Shaping a minibinder against a Bradyrhizobium DUF1036 protein

The surface this binder covers is a patch of beta strands and neighbouring loops, where aromatic side chains lie among polar and charged ones. It belongs to a DUF1036 domain-containing protein from an unclassified Bradyrhizobium, and the sequence used may be just one domain of that protein. Every structure and binding outcome described here is computed, not measured.

The target sequence: MRKIVLIVSLTVSVGLSSNAHAEGWHICNHTPEELNVAIAYKDTQEQWISKGWHNLRACGGCTMVMDENRTEYTNVYYHAQNTSGVERIGGPTRFCVSSGVFTYRQLPNCTSKAGFHLTVIENAGKYTTNIRGSVDGRTCID

The starting binder, 82 residues long: MTLTFESERDAGGAFDEISRYLAKNGDSNASVDREPPVRVGPDRTVHTIGVTASAADAATLAARLRARFDILSVDDDDDDDQ

A model of the two together, with the target as the first chain:
């Protein structure tokens, strides 16, 4: 009794257990500009992957960027730039990218890299990363 | 700073730890990058991580990584502390 009931920590988003369409890592754009997003992660075979691009409409564009079931507390990375190529989300961790649609595997010798932001997938079901910010003082509520 | 490893397990773990450290503590020029692995023998592959960080951050990272991972070598690319 005392331990099993603790999994009832579900609030809103996890009310649907074990639904395959509700799983995966999702990224949502809550900025007033369109974003192109790339991701990077270590797959279940211990291979490093970088993949792009996902186009997210301003103010509410969302998509599933990784469809794999993950154990809790999995490190993942994302990079975002606007349609003019200006970096909006980055970080110190560099991965291969390309101007077109790409998937890089196994750390190849590539000509272009970008800095990626680290985040942690905190649960095995659906997980959502929300990109927020303003552009020239405007927000999606402004 | 350049680190080499003889296993992907250690290199991957170190890469994750460096990424977390620099995301929290690194300056605007900090970076961590992995090079393509290099096969140096029939059953031997060397994995390389390049790190750009301040001297203080590099020293802290080197100490933490040596405590957790089997590192083949640590090469200090910059002698700023001299």
């Amino acid at each position: 009794m005392r331990k099993i009931v603790l999994i009832v920590s579900l609030t809103v988003s996890v009310g649907l257990s074990s639904n395959a369409h509700a799983e995966g890592w999702h990224i949502c754009n809550h900025t007033p500009e369109e974003l192109n997003v790339a991701i990077a992660y270590k797959d279940t075979q211990e291979q490093w992957i970088s993949k792009g691009w996902h186009n997210l409409r301003a103010c509410g564009g969302c998509t599933m960027v990784m469809d794999e079931n993950r154990t809790e507390y999995t490190n993942v990375y994302y990079h975002a730039q606007n349609t003019s190529g200006v970096e909006r989300i980055g970080g110190p961790t560099r991965f291969c990218v390309s101007s077109g649609v790409f998937t890089y595997r196994q750390l190849p010798n590539c000509t272009s890299k970008a800095g990626f932001h680290l985040t942690v997938i905190e649960n095995a079901g659906k997980y959502t990363t929300n990109i927020r910010g303003s552009v020239d003082g405007r927000t999606c509520i402004d | 700073m350049t680190l080499t490893f003889e296993s992907e397990r250690d290199a991957g773990g170190a890469f994750d730890e460096i990424s977390r450290y620099l995301a929290k503590n690194g300056d605007s020029n900090a970076s961590v990058d992995r090079e393509p692995p290099v096969r140096v023998g029939p059953d031997r592959t060397v994995h390389t991580i390049g790190v750009t960080a301040s001297a203080a951050d590099a020293a802290t990272l080197a100490a933490r990584l040596r405590a957790r991972f089997d590192i083949l070598s640590v090469d200090d690319d910059d002698d700023d502390d001299q």

The binder lays its first helix across the patch and runs its second strand alongside the target, with the backbone of binder Val32 hydrogen bonded to target Pro92 and Arg94. Each step makes one swap in the current lead, the best design so far, which to begin with is the starting binder.

Arg20, in the binder's first helix, rests against target Leu118. In the computational model, does glycine in place of Arg20 tighten or loosen the complex? Neither: predicted binding stays about the same, and the swap is not kept. Glycine hardly reaches Leu118, and binder Glu8 loses its hydrogen bond to target Trp48, so neither contact seems essential here.

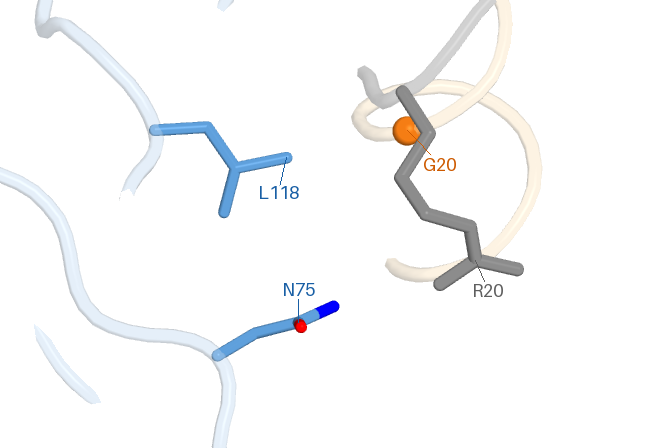
Glycine in place of Arg20 near target Asn75 and Leu118, with the old side chain gray, the new one orange and target residues blue. Only one of the repeated predictions is pictured each time, with dashes for its possible hydrogen bonds; a bond that most other predictions lack is treated as absent in the text.

Arg34, on the binder's second strand, lies against target Leu107 and makes a backbone hydrogen bond to target Lys113. If you tried proline in place of Arg34, what would you anticipate? The prediction is a decline, so arginine stays. Both local contacts survive, binder Ala23 gains a contact with target Leu118, and binder Asp33 forms a salt bridge with target Arg94. However, binder Glu8 and Asp16 lose their hydrogen bonds to target Trp48 and Tyr77. Proline fits poorly in most strands and may disturb how the helix sits.

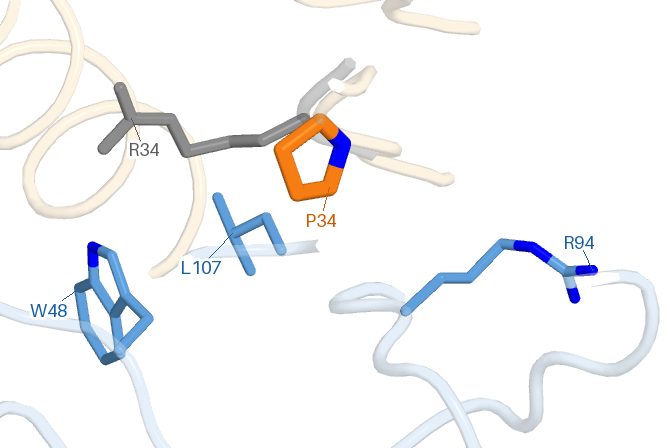
Proline in place of Arg34, with target Trp48, Arg94 and Leu107.

On the same strand, binder Ser31 leans on target Arg94. Which way does binding move with threonine in place of Ser31? It is predicted to hold roughly level, and the current lead stands. Threonine makes the same contact, which suggests that its extra methyl group is accommodated but adds little.

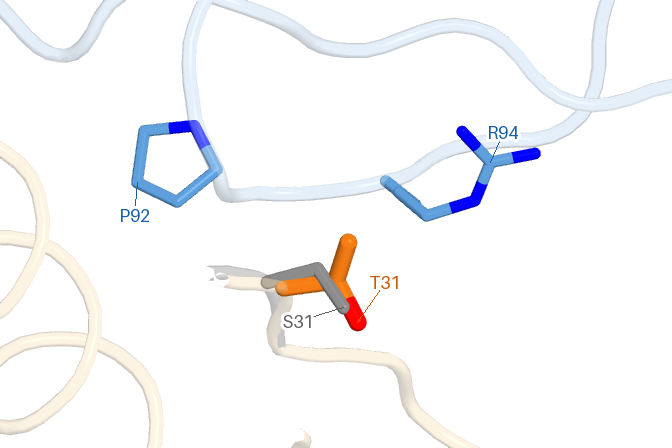
Threonine in place of Ser31, beside target Pro92 and Arg94.

Back on the helix, binder Asp16 hydrogen bonds to target Tyr77. Is leucine in place of Asp16 tolerated without loss of affinity? Yes, and predicted affinity even improves, making this variant the current lead. Leucine gives up the hydrogen bond and settles against target Asn75. A plausible reason is that this spot is partly covered in the complex, and a nonpolar side chain is easier to take out of water than a carboxylate.

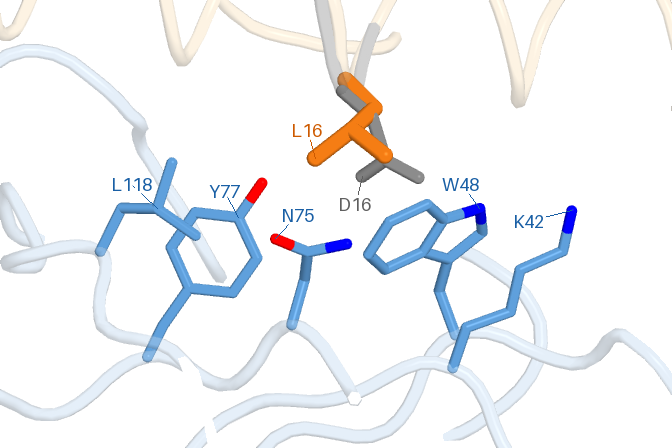
Leucine in place of Asp16, among target Lys42, Trp48, Asn75, Tyr77 and Leu118.

The binder now has Leu16 against target Asn75. Would it bind better or worse with arginine in place of Leu16? Far worse, by the prediction, and leucine is retained. The model cannot place this variant reliably, so there are no new contacts to read. Since leucine outperforms both aspartate and arginine, the position seems to prefer an uncharged side chain, and arginine's length may add to the trouble.

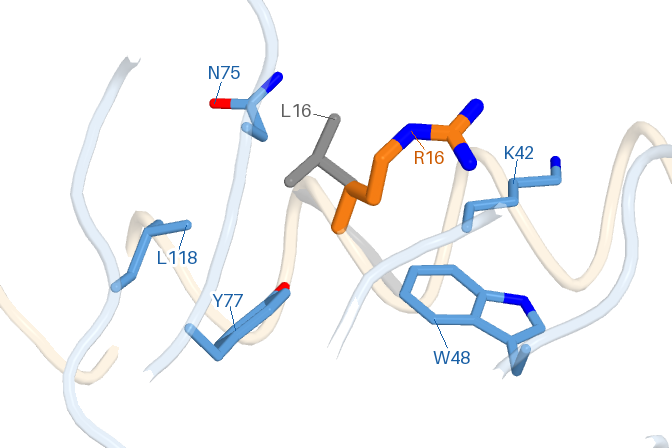
Arginine in place of Leu16, overlaid on the earlier design's pose, near target Asn75, Tyr77 and Leu118.

A turn along the helix, binder Ser19 nestles against target Tyr77 and Thr93 and hydrogen bonds to both. What is the likely effect of aspartate in place of Ser19? A large predicted loss of binding, so the swap is dropped. No dependable arrangement of the complex emerges. Serine's small hydroxyl can both donate and accept hydrogen bonds, whereas aspartate only accepts them and probably forces a charge into a snug space.

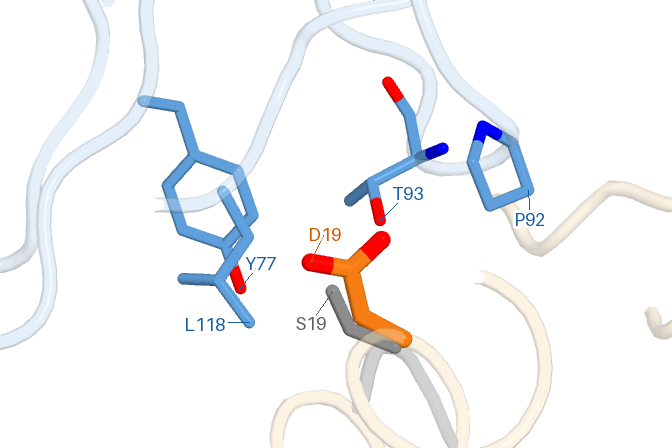
Aspartate in place of Ser19, overlaid on the earlier design's pose, with target Tyr77, Pro92, Thr93 and Leu118.

In the current lead, Glu8 near the start of the helix only grazes target Lys42, Glu46 and Trp48. Does glutamine in place of Glu8 tighten or loosen the modelled complex? It loosens it greatly, and glutamate stays. The binder shifts, leaving Gln8 faintly touching target Leu118, while binder Asp33 no longer lies against target Arg94 and Lys113. Glutamate's charge may help orient the helix near Lys42, though such light contacts do not explain so large an effect.

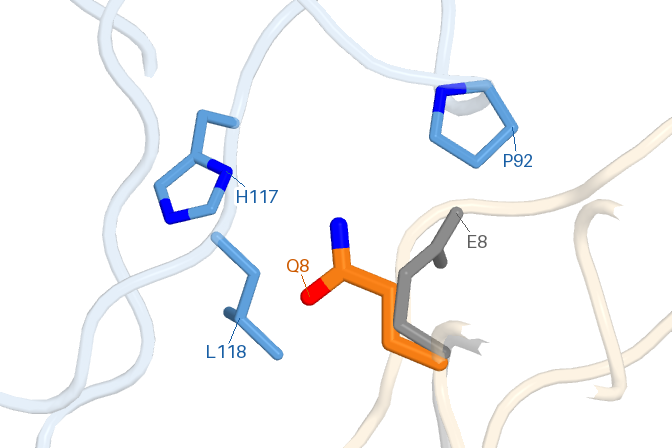
Glutamine in place of Glu8, with the old binder overlaid on the new pose, near target Pro92, His117 and Leu118.

Pro37, in the loop after the binder's second strand, just brushes target Gln106 and Leu107. What outcome would you expect from methionine in place of Pro37? A steep decline in computed binding, and the swap is set aside. Methionine finds no lasting partner, and binder Asp33 loses its packing against target Lys113. Proline's ring restricts the backbone, so its value may lie in holding the loop and the adjoining strand in shape.

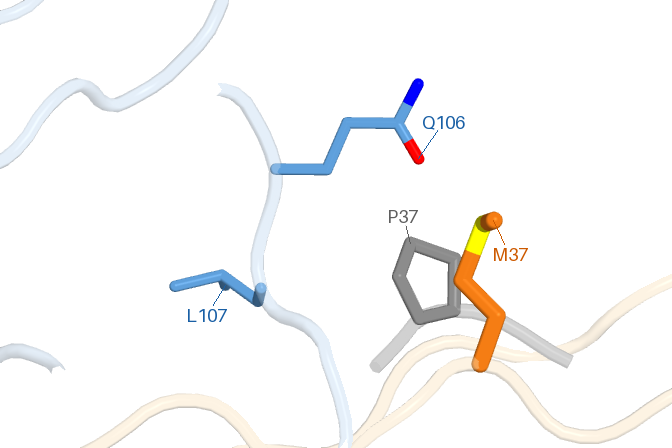
Methionine in place of Pro37, near target Gln106 and Leu107.

Consider binder Ser19 again, with its hydrogen bonds to target Tyr77 and Thr93. In which direction does tyrosine in place of Ser19 take binding? Sharply downward in the model, so serine remains. The binder has no trustworthy placement. Tyrosine keeps a hydroxyl but carries it at the far end of a large ring. Taken with the aspartate result, this suggests a site with little room for anything bigger than serine.

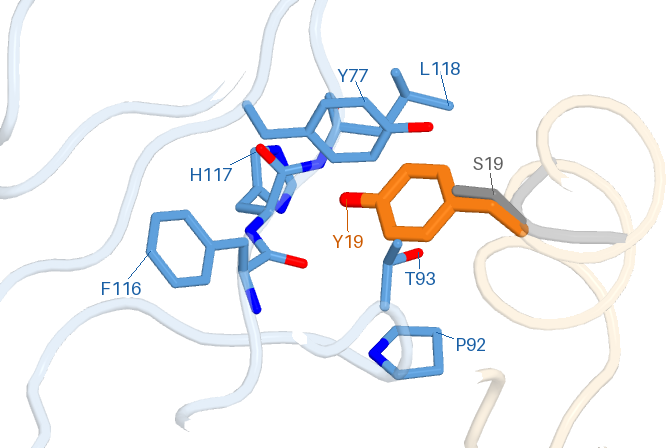
Tyrosine in place of Ser19, overlaid on the earlier design's pose, among target Tyr77, Pro92, Thr93, Phe116 and Leu118.

Asp33, on the binder's second strand, sits against target Arg94 and Lys113 and forms a salt bridge with the lysine. Can the binder take asparagine in place of Asp33 without losing affinity? No, predicted affinity falls severely, and the current lead is unchanged. The model settles on no convincing complex. Asparagine is nearly the same size and shape as aspartate, which points to the negative charge as what these two positive neighbours need.

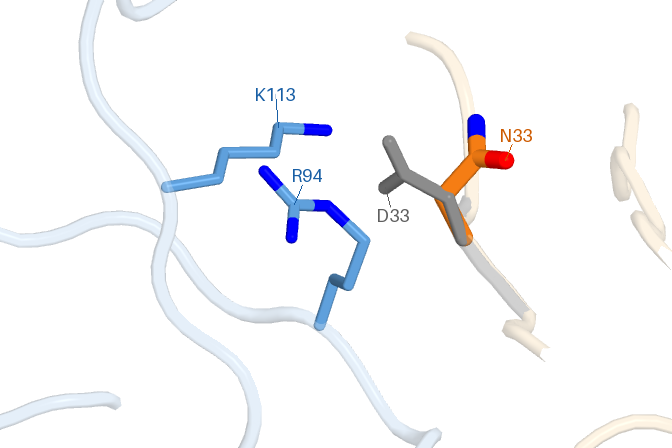
Asparagine in place of Asp33, overlaid on the earlier design's pose, with target Arg94 and Lys113.

From the helix, binder Phe15 presses into target Trp48, Thr93 and Phe95. Would binding be better or worse with tryptophan in place of Phe15? Much worse, according to the prediction, and phenylalanine is kept. Tryptophan touches the same residues and reaches target Tyr77 too, but binder Ser19 stops packing against Tyr77 and binder Arg34 loses its backbone hydrogen bond to target Lys113. The larger ring probably overfills the site and unsettles the contacts around it.

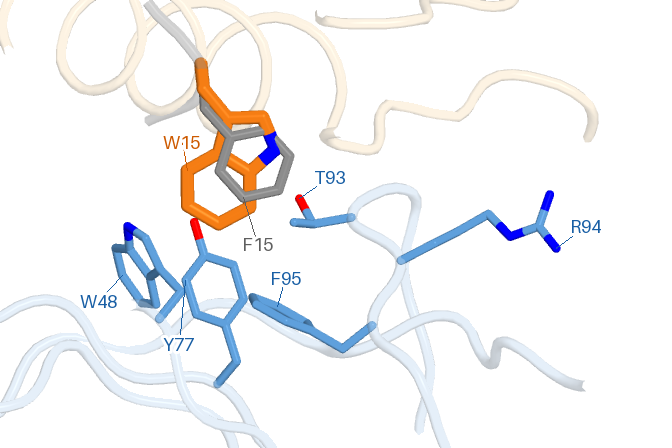
Tryptophan in place of Phe15, surrounded by target Trp48, Tyr77, Thr93, Arg94 and Phe95.

Binder Arg34 still has its contact with target Leu107 and its backbone bond to target Lys113. What is leucine in place of Arg34 likely to do? No real change in binding is predicted, and the swap is not adopted. Leucine lies against target Trp48 as well as Leu107, while the backbone bond disappears, so gain and loss may cancel. Arginine's charge appears dispensable, which fits the idea that proline's problem here is its effect on the backbone.

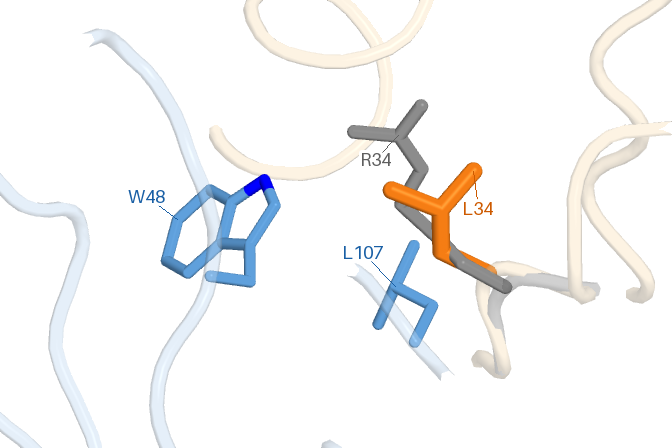
Leucine in place of Arg34, with target Trp48 and Leu107.

Asn25, toward the end of the binder's first helix, has no persistent contact with the target. Does threonine in place of Asn25 tighten or loosen the complex? Neither, as modelled binding is about the same, and the current lead carries on. Threonine also stays clear of the target, so it presumably has little chance to matter.

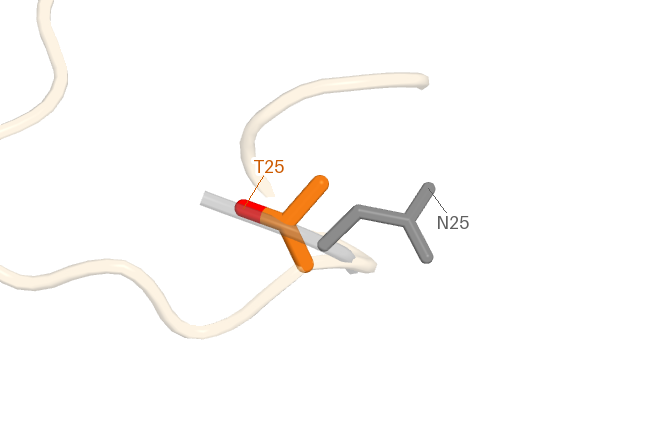
Threonine in place of Asn25, with no target residue close enough to be drawn.

Return to binder Glu8 and its light touch on target Lys42, Glu46 and Trp48. What would you anticipate from methionine in place of Glu8? A large decline in predicted binding, so glutamate is retained. The binder moves to a different position, where Met8 merely skims target Val120. Polar glutamine and nonpolar methionine both remove the charge and both displace the binder, which strengthens the inference that the charge helps set its orientation.

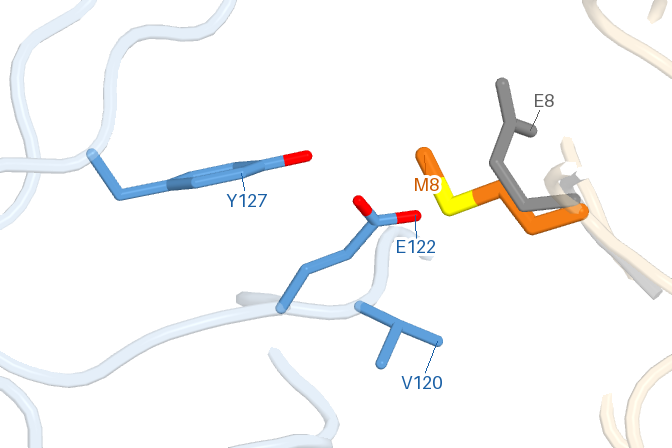
Methionine in place of Glu8, with the old binder overlaid on the new pose, near target Val120, Glu122 and Tyr127.

Binder Asp33 remains against target Arg94 and paired by charge with target Lys113. Which way does binding go with tyrosine in place of Asp33? Far downward in the prediction, and the swap is discarded. No credible docking arrangement is found. An aromatic ring can sometimes stack against arginine or lysine, but here it apparently cannot stand in for the salt bridge. Tyrosine adds bulk too, yet the asparagine result suggests that losing the charge is damaging enough.

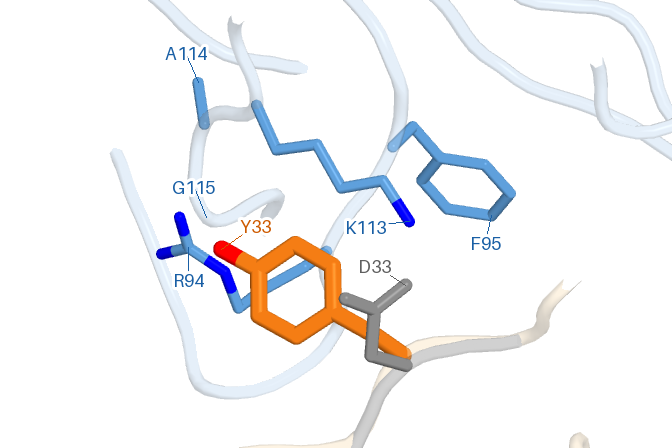
Tyrosine in place of Asp33, overlaid on the earlier design's pose, near target Arg94, Phe95 and Lys113.

Gly12, a helical turn before Phe15 in the binder, makes only glancing contact with target Lys42 and Trp48. Is aspartate in place of Gly12 tolerated without loss of affinity? Yes, computed affinity rises, and this variant becomes the current lead, with Leu16 carried along. Aspartate lies against Lys42, forms a salt bridge with it and hydrogen bonds to Trp48. These bonds probably outweigh the like charge of nearby target Glu46.

Other contacts adjust as well. Binder Leu16 now reaches target Leu118 and binder Ala23 meets target Pro92. Meanwhile, binder Ser19 and Arg20 stop packing against target Thr93 and Leu118 respectively, and binder Arg34 loses its backbone bond to target Lys113.

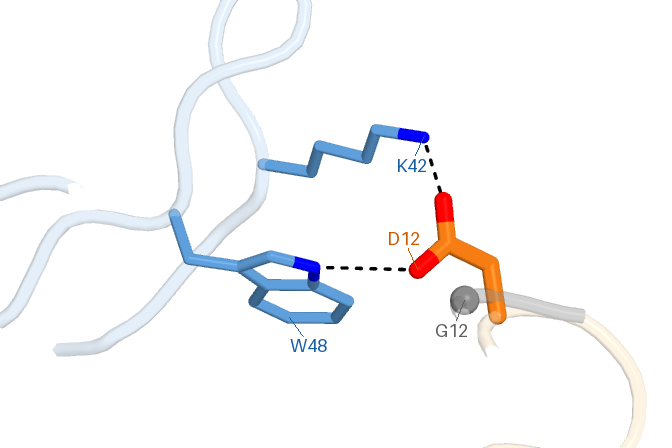
Aspartate in place of Gly12, beside target Lys42 and Trp48.

Pro36, in the binder's loop, rests on target Pro108 and Asn109. Would the binder do better or worse with tyrosine in place of Pro36? Worse, going by predicted binding, so proline stays. Tyrosine keeps the Pro108 contact but trades Asn109 for target Leu107. The compact proline may fit the target's loop more closely, or it may usefully stiffen the binder's own.

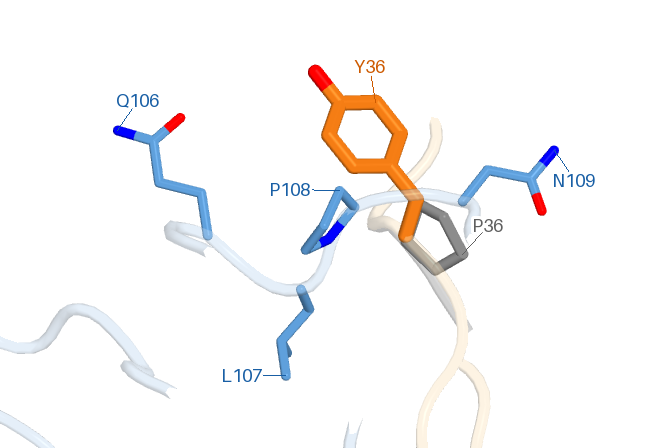
Tyrosine in place of Pro36, along target Gln106, Leu107, Pro108 and Asn109.

The best design overall carries two swaps, leucine in place of Asp16 and aspartate in place of Gly12. It is predicted to bind better than the starting binder, and its modelled interface is confident.

Its sequence: MTLTFESERDADGAFLEISRYLAKNGDSNASVDREPPVRVGPDRTVHTIGVTASAADAATLAARLRARFDILSVDDDDDDDQ

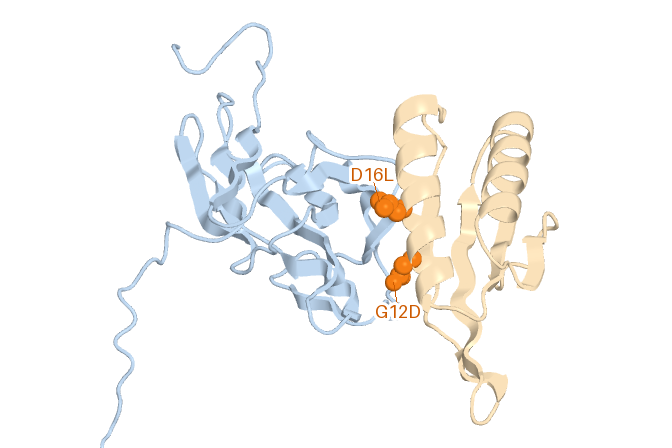
The whole final complex, with the target pale blue, the binder pale orange and the side chains that differ from the start shown as orange spheres.

Along the binder's helix, the predictions favor aspartate at position 12 to meet target Lys42 and Trp48, and phenylalanine at 15 against target Trp48, Thr93 and Phe95. They favor nonpolar leucine at 16 against target Asn75 and Leu118, and a small serine at 19 to hydrogen bond with target Tyr77 and Thr93. Glutamate at 8 is worth keeping despite its sparse contacts.

On the strand, the favored design keeps the backbone pairing of Val32 with target Pro92 and Arg94, and a negative charge at 33 facing target Arg94 and Lys113, followed by loop prolines at 36 and 37. Binder positions 20, 25, 31 and 34 look more forgiving, though few alternatives are tested. The predictions argue against removing the charge at 8 or 33, enlarging the side chain at 15 or 19, placing a charge at 16, putting proline at 34, and exchanging either loop proline for a bulkier residue.